A lone tyrosine marks one end of the site considered here, a surface of helices and neighbouring loops on a Bet v I/Major latex protein domain-containing protein from Pentapetalae. The starting binder was a helical minibinder of 63 residues. All structures and changes in binding were predicted by a computational model, and none was measured.

Target sequence: MGSSTFTEERSSPVPAGKLFKALVLDSDNLLPKIMPQAFKSVETIEGDGGPGTIKKMNFTEGTEFKNLKNRIDALDKERMTYAHTIIEGGALQDKAESISYEVKFEATADGGCKVTNVSKYNLKSGAKIGEEQLKEAKAKSIAIFKAVEAYLLANPAAYV

Starting binder: SYEEELRELAEELEEADEAEQEEIIDKMFEVLEKMGIGPIERPIAVGNVIFRAIERMRRRRRR

Predicted structure:
């Protein structure tokens, strides 16, 4: 069984605390609201929001995937770190057993935020992630980040 | 026109690497602002443009 690991960094003028609240703590409510063309709903299948919690994200009809199940592996509000794993559906398709993520939000000197994400594709035997699949995944990630950023910049009172 | 500008940016996005994608998305927000689209609607509009571009990339890959 092979694996592929990718590191991505993004910067924003939005303060780290607001980004963390929007992208991690309240994304279940926010994403369907601001990106209804992609996200339909999120429901908790198991757990209370701590490590081991499994959430099912339902995508809007007509999109590439029907749903995925995401497990919370670790959540640290003080350090603004979040670890989670897609265990079913979504981008796993027929290539990955799971995809795990470790996300960190760091305040920058200018009052903004640097977000670092490390993703690890736990690949099925003989599988690899194609260049085009990686481009699609990165484009979706950037779309989500920029949509949330734009919302927060337009709504300065949100997640204060 | 602004609509043509958005379509061209979406086509450019299909070919872009990660750094280029971020710049292109920023330009999309600028164009939408110039079109008078409000701050609540802009993220929705950008999302629509991007997801349509992703669907075109997916169809090309299947061919």
């Amino acid at each position: 069984m092979g694996s592929s690991t990718f590191t991505e960094e993004r910067s924003s003028p939005v303060p780290a605390g607001k980004l963390f609240k929007a992208l991690v703590l309240d994304s279940d409510n926010l994403l369907p609201k601001i990106m209804p063309q992609a996200f339909k709903s999120v429901e908790t299948i198991e757990g209370d929001g701590g490590p081991g919690t499994i959430k099912k994200m339902n995508f809007t009809e007509g999109t590439e995937f029907k749903n995925l199940k995401n497990r919370i592996d670790a959540l640290d509000k003080e350090r603004m770190t979040y670890a989670h794993t897609i265990i079913e559906g979504g981008a796993l398709q027929d290539k990955a057993e799971s995809i795990s993520y470790e996300v960190k939000f760091e305040a920058t000197a200018d009052g903004g935020c640097k977000v670092t994400n490390v993703s690890k594709y736990n690949l099925k035997s003989g599988a690899k992630i194609g260049e085009e699949q990686l481009k699609e995944a990165k484009a979706k990630s950037i779309a989500i980040f920029k949509a949330v950023e734009a919302y927060l910049l337009a709504n300065p009172a949100a997640y204060v | 026109s602004y609509e043509e500008e958005l379509r061209e940016l979406a086509e450019e996005l299909e070919e872009a690497d990660e750094a280029e994608q971020e710049e292109i998305i920023d330009k999309m927000f600028e164009v939408l602002e110039k079109m008078g689209i409000g701050p609540i609607e802009r993220p929705i509009a950008v999302g629509n443009v991007i997801f349509r571009a992703i669907e075109r990339m997916r169809r090309r890959r299947r061919r």

Each mutant was made from the best design so far and compared with it. Edited residues belong to the binder, and the residues they touch belong to the target.

## Mutant 1

Glu18Asp shortened an acidic side chain in the binder's second helix. The starting design had no reliable pose, so Glu18 had no assignable contacts. The two came out about level in the prediction. The pose remained uncertain, and the edit was dropped.

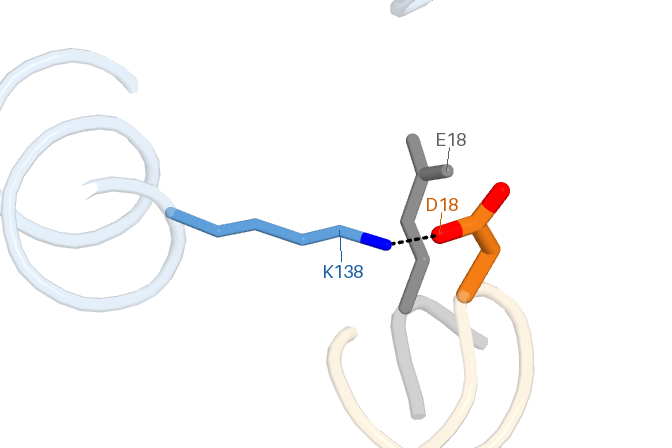
Glu18Asp near target Lys138, with the old binder laid onto the new pose (old side chain gray, new one orange, target residues blue). Here and below, any dashes link polar atoms that lie close in one sampled model; some don't hold up in repeat predictions, and the text doesn't count them.

## Mutant 2

Ile25Arg/Pro43Thr changed the second and third helices, where contacts were still undefined. This pair came out behind in the prediction and was discarded. With the binder still not placed convincingly, no contact explained the result.

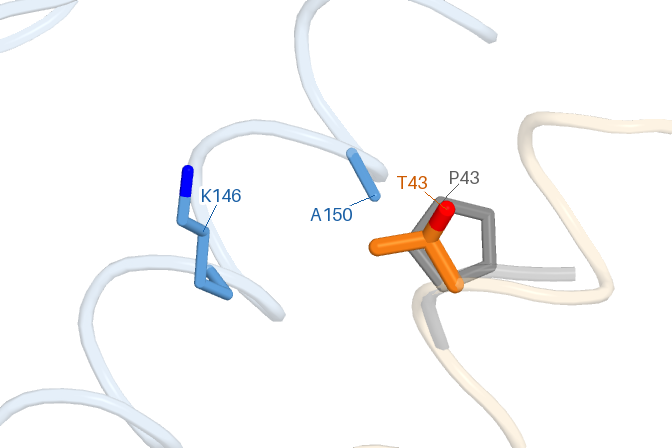
Pro43Thr near target Lys146 and Ala150, with the old binder laid onto the new pose.

## Mutant 3

Pro43Ile alone replaced the same proline, whose partners were unknown. The prediction put it ahead, and it was kept. The binder now had a credible pose, with Ile43 against Ile34, Ala147, Ala150 and Tyr151. Isoleucine probably suited this hydrophobic patch, which the smaller, polar threonine would cover less well.

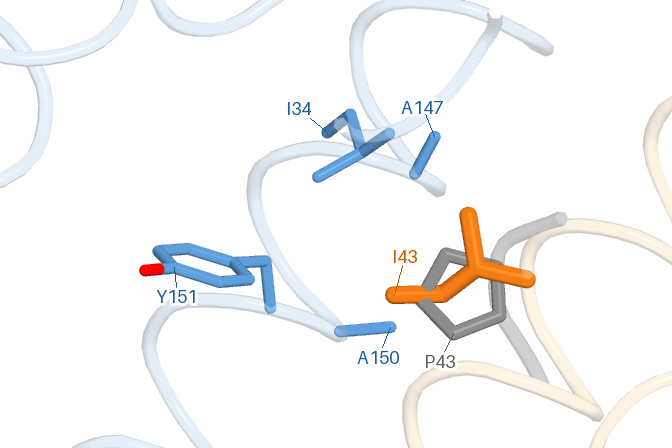
Pro43Ile with target Ile34, Ala147, Ala150 and Tyr151.

## Mutant 4

Arg58Asn removed a third-helix charge that formed a salt bridge with Glu64, made a backbone hydrogen bond with Glu136 and lay near the like-charged Lys140. Neither design led in the prediction, so arginine stayed. Asn58 hydrogen-bonded to both glutamates while binder Arg61 took up a salt bridge with Glu64, perhaps compensating.

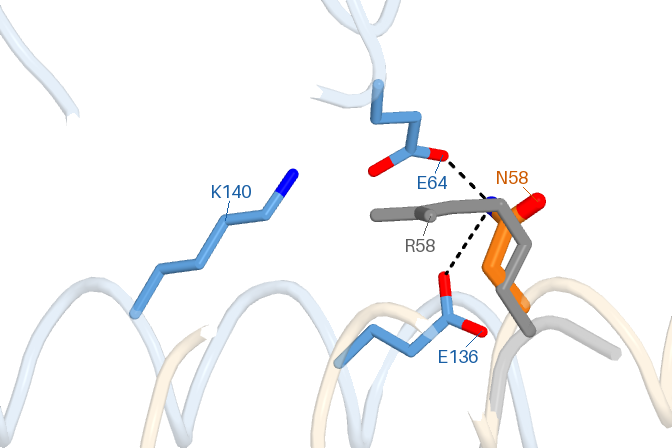
Arg58Asn with target Glu64, Glu136 and Lys140.

## Mutant 5

Phe51Gln replaced a third-helix ring that rested on Met35 and Ala38. The mutant fell behind in the prediction and was set aside. Gln51 held no lasting contact, and gains at binder Asn48, Ile54 and Arg58 apparently could not make up for the lost hydrophobic packing.

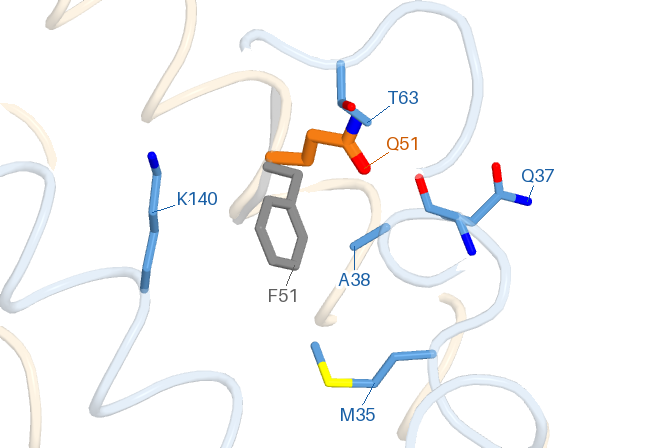
Phe51Gln with target Met35, Gln37, Ala38, Thr63 and Lys140.

## Mutant 6

Ala16Asp added a charge in the loop before the second helix, where alanine grazed Lys135. The prediction showed little difference, and alanine was retained. Asp16 also only brushed the lysine, suggesting that it gained little from the opposite charge.

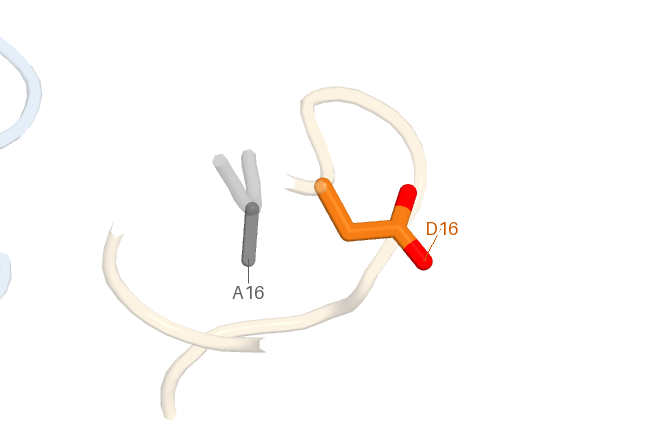
Ala16Asp, with the old binder laid onto the new pose and no target residue close enough to draw.

## Mutant 7

Glu18Met removed a glutamate that now formed salt bridges with Arg10 and Lys138 but lay close to the acidic Glu8. Methionine came out ahead in the prediction and was carried forward. It lay against Leu134, Lys135 and Lys138, with a backbone hydrogen bond to the last. Packing on leucine and the lysines' hydrocarbon stems, with less repulsion, probably outweighed the lost salt bridges.

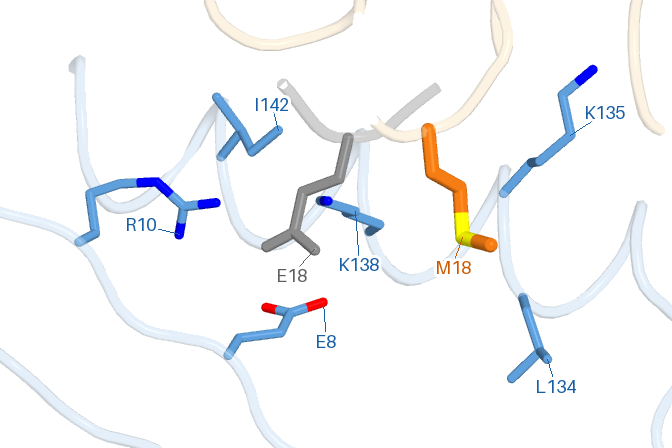
Glu18Met with target Glu8, Arg10, Leu134, Lys135, Lys138 and Ile142.

## Mutant 8

Asp17Trp/Gln21Ile changed a loop residue that skimmed Lys135 and a second-helix residue that hydrogen-bonded to the Lys135 backbone and touched Lys138 and Ala139. The prediction placed the pair behind, and both were dropped. Trp17 found no stable partner, while Ile21 packed on Lys135, Lys138, Ala139 and Ile142 without the hydrogen bond. Either that loss or the unpartnered tryptophan could have been responsible.

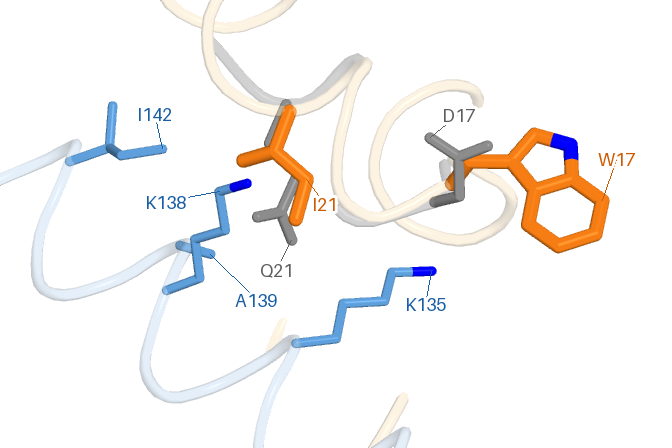
Asp17Trp/Gln21Ile with target Lys135, Lys138, Ala139 and Ile142.

## Mutant 9

Gly47Ser/Met57Ala altered the third helix, where glycine scarcely reached Gln37 and methionine lay on Lys135 and Glu136. This mutant came out far behind in the prediction and was not kept. Its pose was no longer reliable. Losing methionine's packing was a plausible cause, though neither edit was tested alone.

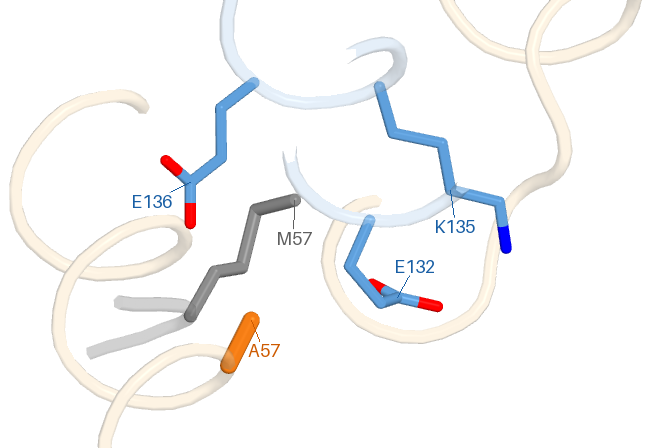
Met57Ala with target Glu132, Lys135 and Glu136.

## Mutant 10

Met18Ser shortened the side chain covering Leu134, Lys135 and Lys138. Serine trailed in the prediction, so methionine stayed. Ser18 reached only Lys138, and binder Gln21 lost its packing on that lysine. The position seemed to reward nonpolar reach rather than the mere absence of charge.

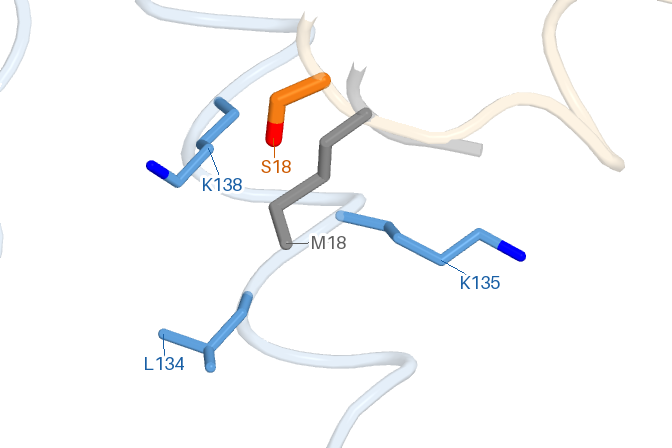
Met18Ser with target Leu134, Lys135 and Lys138.

## Mutant 11

Glu22Ala truncated a second-helix residue that packed on Arg10, Ile142 and Lys146 and formed salt bridges with both basic residues. The prediction left it far behind, and glutamate was retained. Ala22 touched only Ile142, so the lost charge pairing and packing probably accounted for the drop.

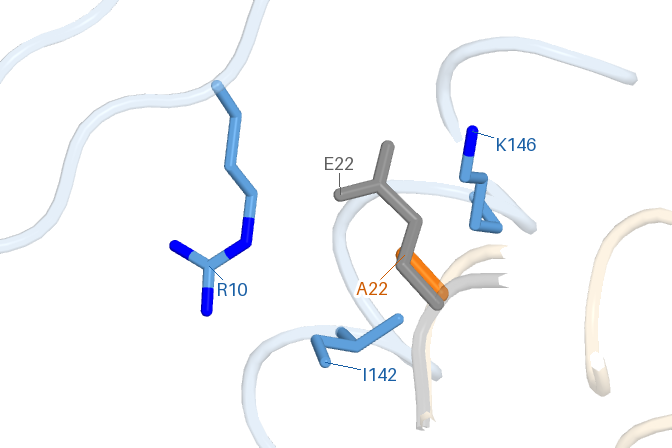
Glu22Ala with target Arg10, Ile142 and Lys146.

## Mutant 12

Asp17Pro changed the loop aspartate that lightly touched Lys135. It moved ahead in the prediction and joined the best design so far. Pro17 made no persistent contact, although binder Arg58 gained packing on Phe65. The contacts offered little explanation, but proline may have stiffened the entry to the second helix, which tryptophan would not.

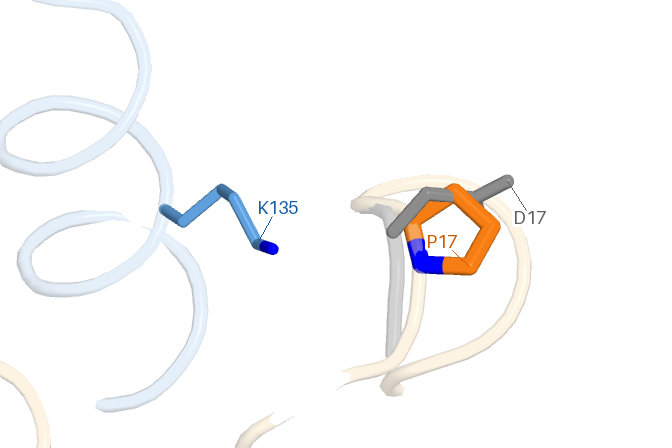
Asp17Pro with target Lys135.

## Mutant 13

Ile54Gln/Arg62Lys replaced a third-helix isoleucine lying on Glu136, Ala139 and Lys140, and an arginine with no regular partner. The pair finished far behind in the prediction and was discarded. Gln54 hydrogen-bonded to the Glu136 backbone but lost Ala139, and binder Ile50 and Met57 also lost packing. Lys62 remained unengaged, making the polar Gln54 the likelier, though unproven, cause.

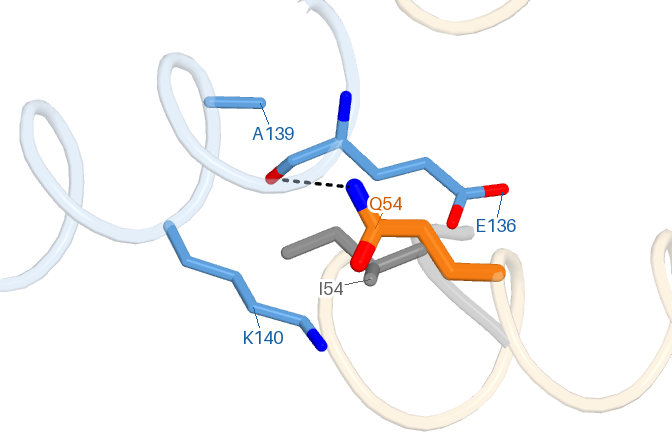
Ile54Gln with target Glu136, Ala139 and Lys140.

## Mutant 14

Gly47Thr/Ile50Val changed the glycine at the fringe of Gln37 and a third-helix isoleucine resting on Ala143. Together they came out ahead in the prediction, and both were kept. Thr47 packed on Met35 and hydrogen-bonded to Gln37, while Val50 still touched Ala143. Threonine's methyl and hydroxyl groups plausibly suited this mixed surface, but the edits' contributions were not separated.

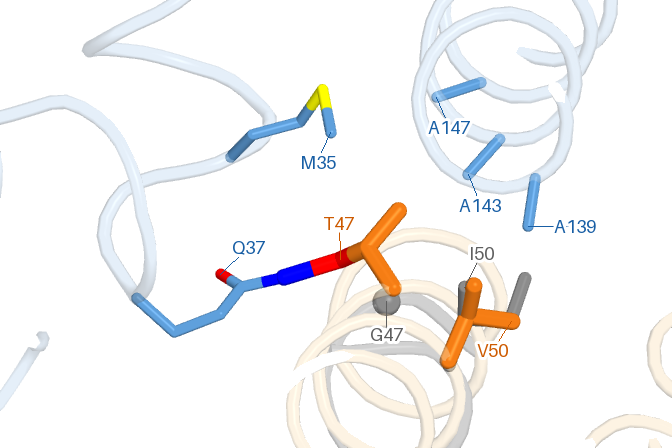
Gly47Thr/Ile50Val with target Met35, Gln37, Ala139, Ala143 and Ala147.

## Mutant 15

Ile54Val trimmed the side chain lying on Glu136, Ala139 and Lys140. The prediction put valine ahead, and it was adopted. Val54 gave up Ala139, but binder Thr47 reached Ala143, Val50 reached Ala139 and Phe51 reached Ile144. A smaller residue that, unlike glutamine, remained nonpolar may have let the helix settle closer.

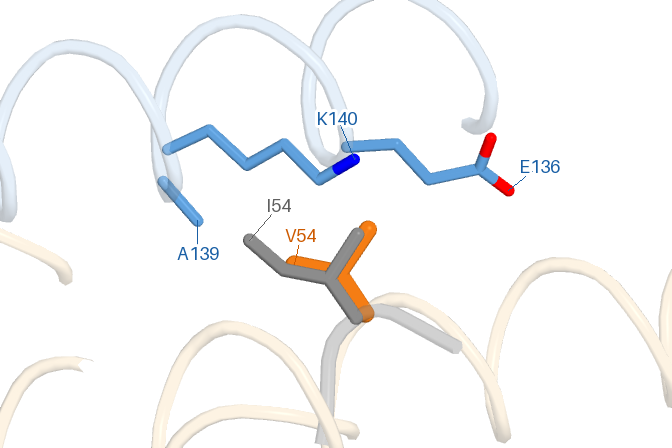
Ile54Val with target Glu136, Ala139 and Lys140.

## Mutant 16

Val50Gln/Arg61Lys replaced the valine on Ala139 and Ala143 and a third-helix arginine that touched Gln133 and formed a salt bridge with Glu136. In the prediction this mutant fell far behind, and it was dropped. Gln50 retained only Ala143, Lys61 shifted to Glu132 without the salt bridge, and binder Met18 lost Leu134 and Lys135. Either edit could have unsettled the interface.

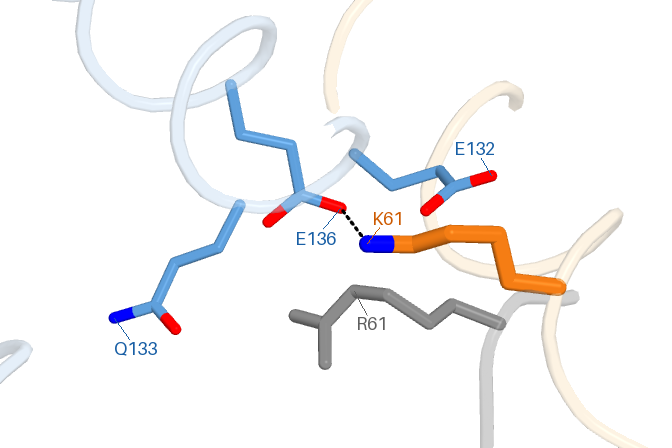
Arg61Lys with target Glu132, Gln133 and Glu136.

## The resulting design

Mutant 15 was the best overall, carrying Asp17Pro/Glu18Met/Pro43Ile/Gly47Thr/Ile50Val/Ile54Val. It came out far ahead of the start in the prediction, with a confidently modelled interface.

Final binder: SYEEELRELAEELEEAPMAEQEEIIDKMFEVLEKMGIGPIERIIAVTNVVFRAVERMRRRRRR

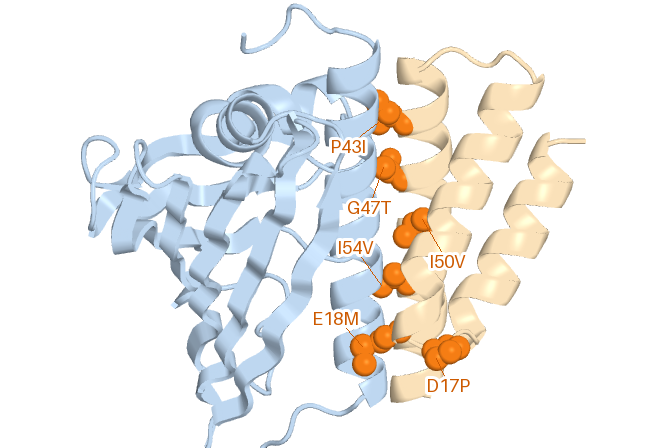
The final complex, with the target pale blue, the binder pale orange and side chains that differ from the start as orange spheres.

## What the target wants

The predictions favored hydrophobic packing along the binder's third helix: Ile43 on the patch beside target Tyr151, Phe51 against target Met35 and Ala38, and a compact Val54 against target Glu136 and Lys140. Thr47 and Val50 were favored as a pair, and Met57 and Arg61 were supported only by paired edits. On the second helix, the predictions favored a long nonpolar side chain at 18 and an acid at 22 to bridge target Arg10 and Lys146, with proline at 17 in the preceding loop.

The predictions argued against shrinking binder positions 18 or 22 to serine or alanine, respectively, and against glutamine at 51. Less certainly, they disfavored glutamine at 50 or 54 and the loss of Gln21's hydrogen bond. Positions 16 and 58 tolerated the polar replacements tried.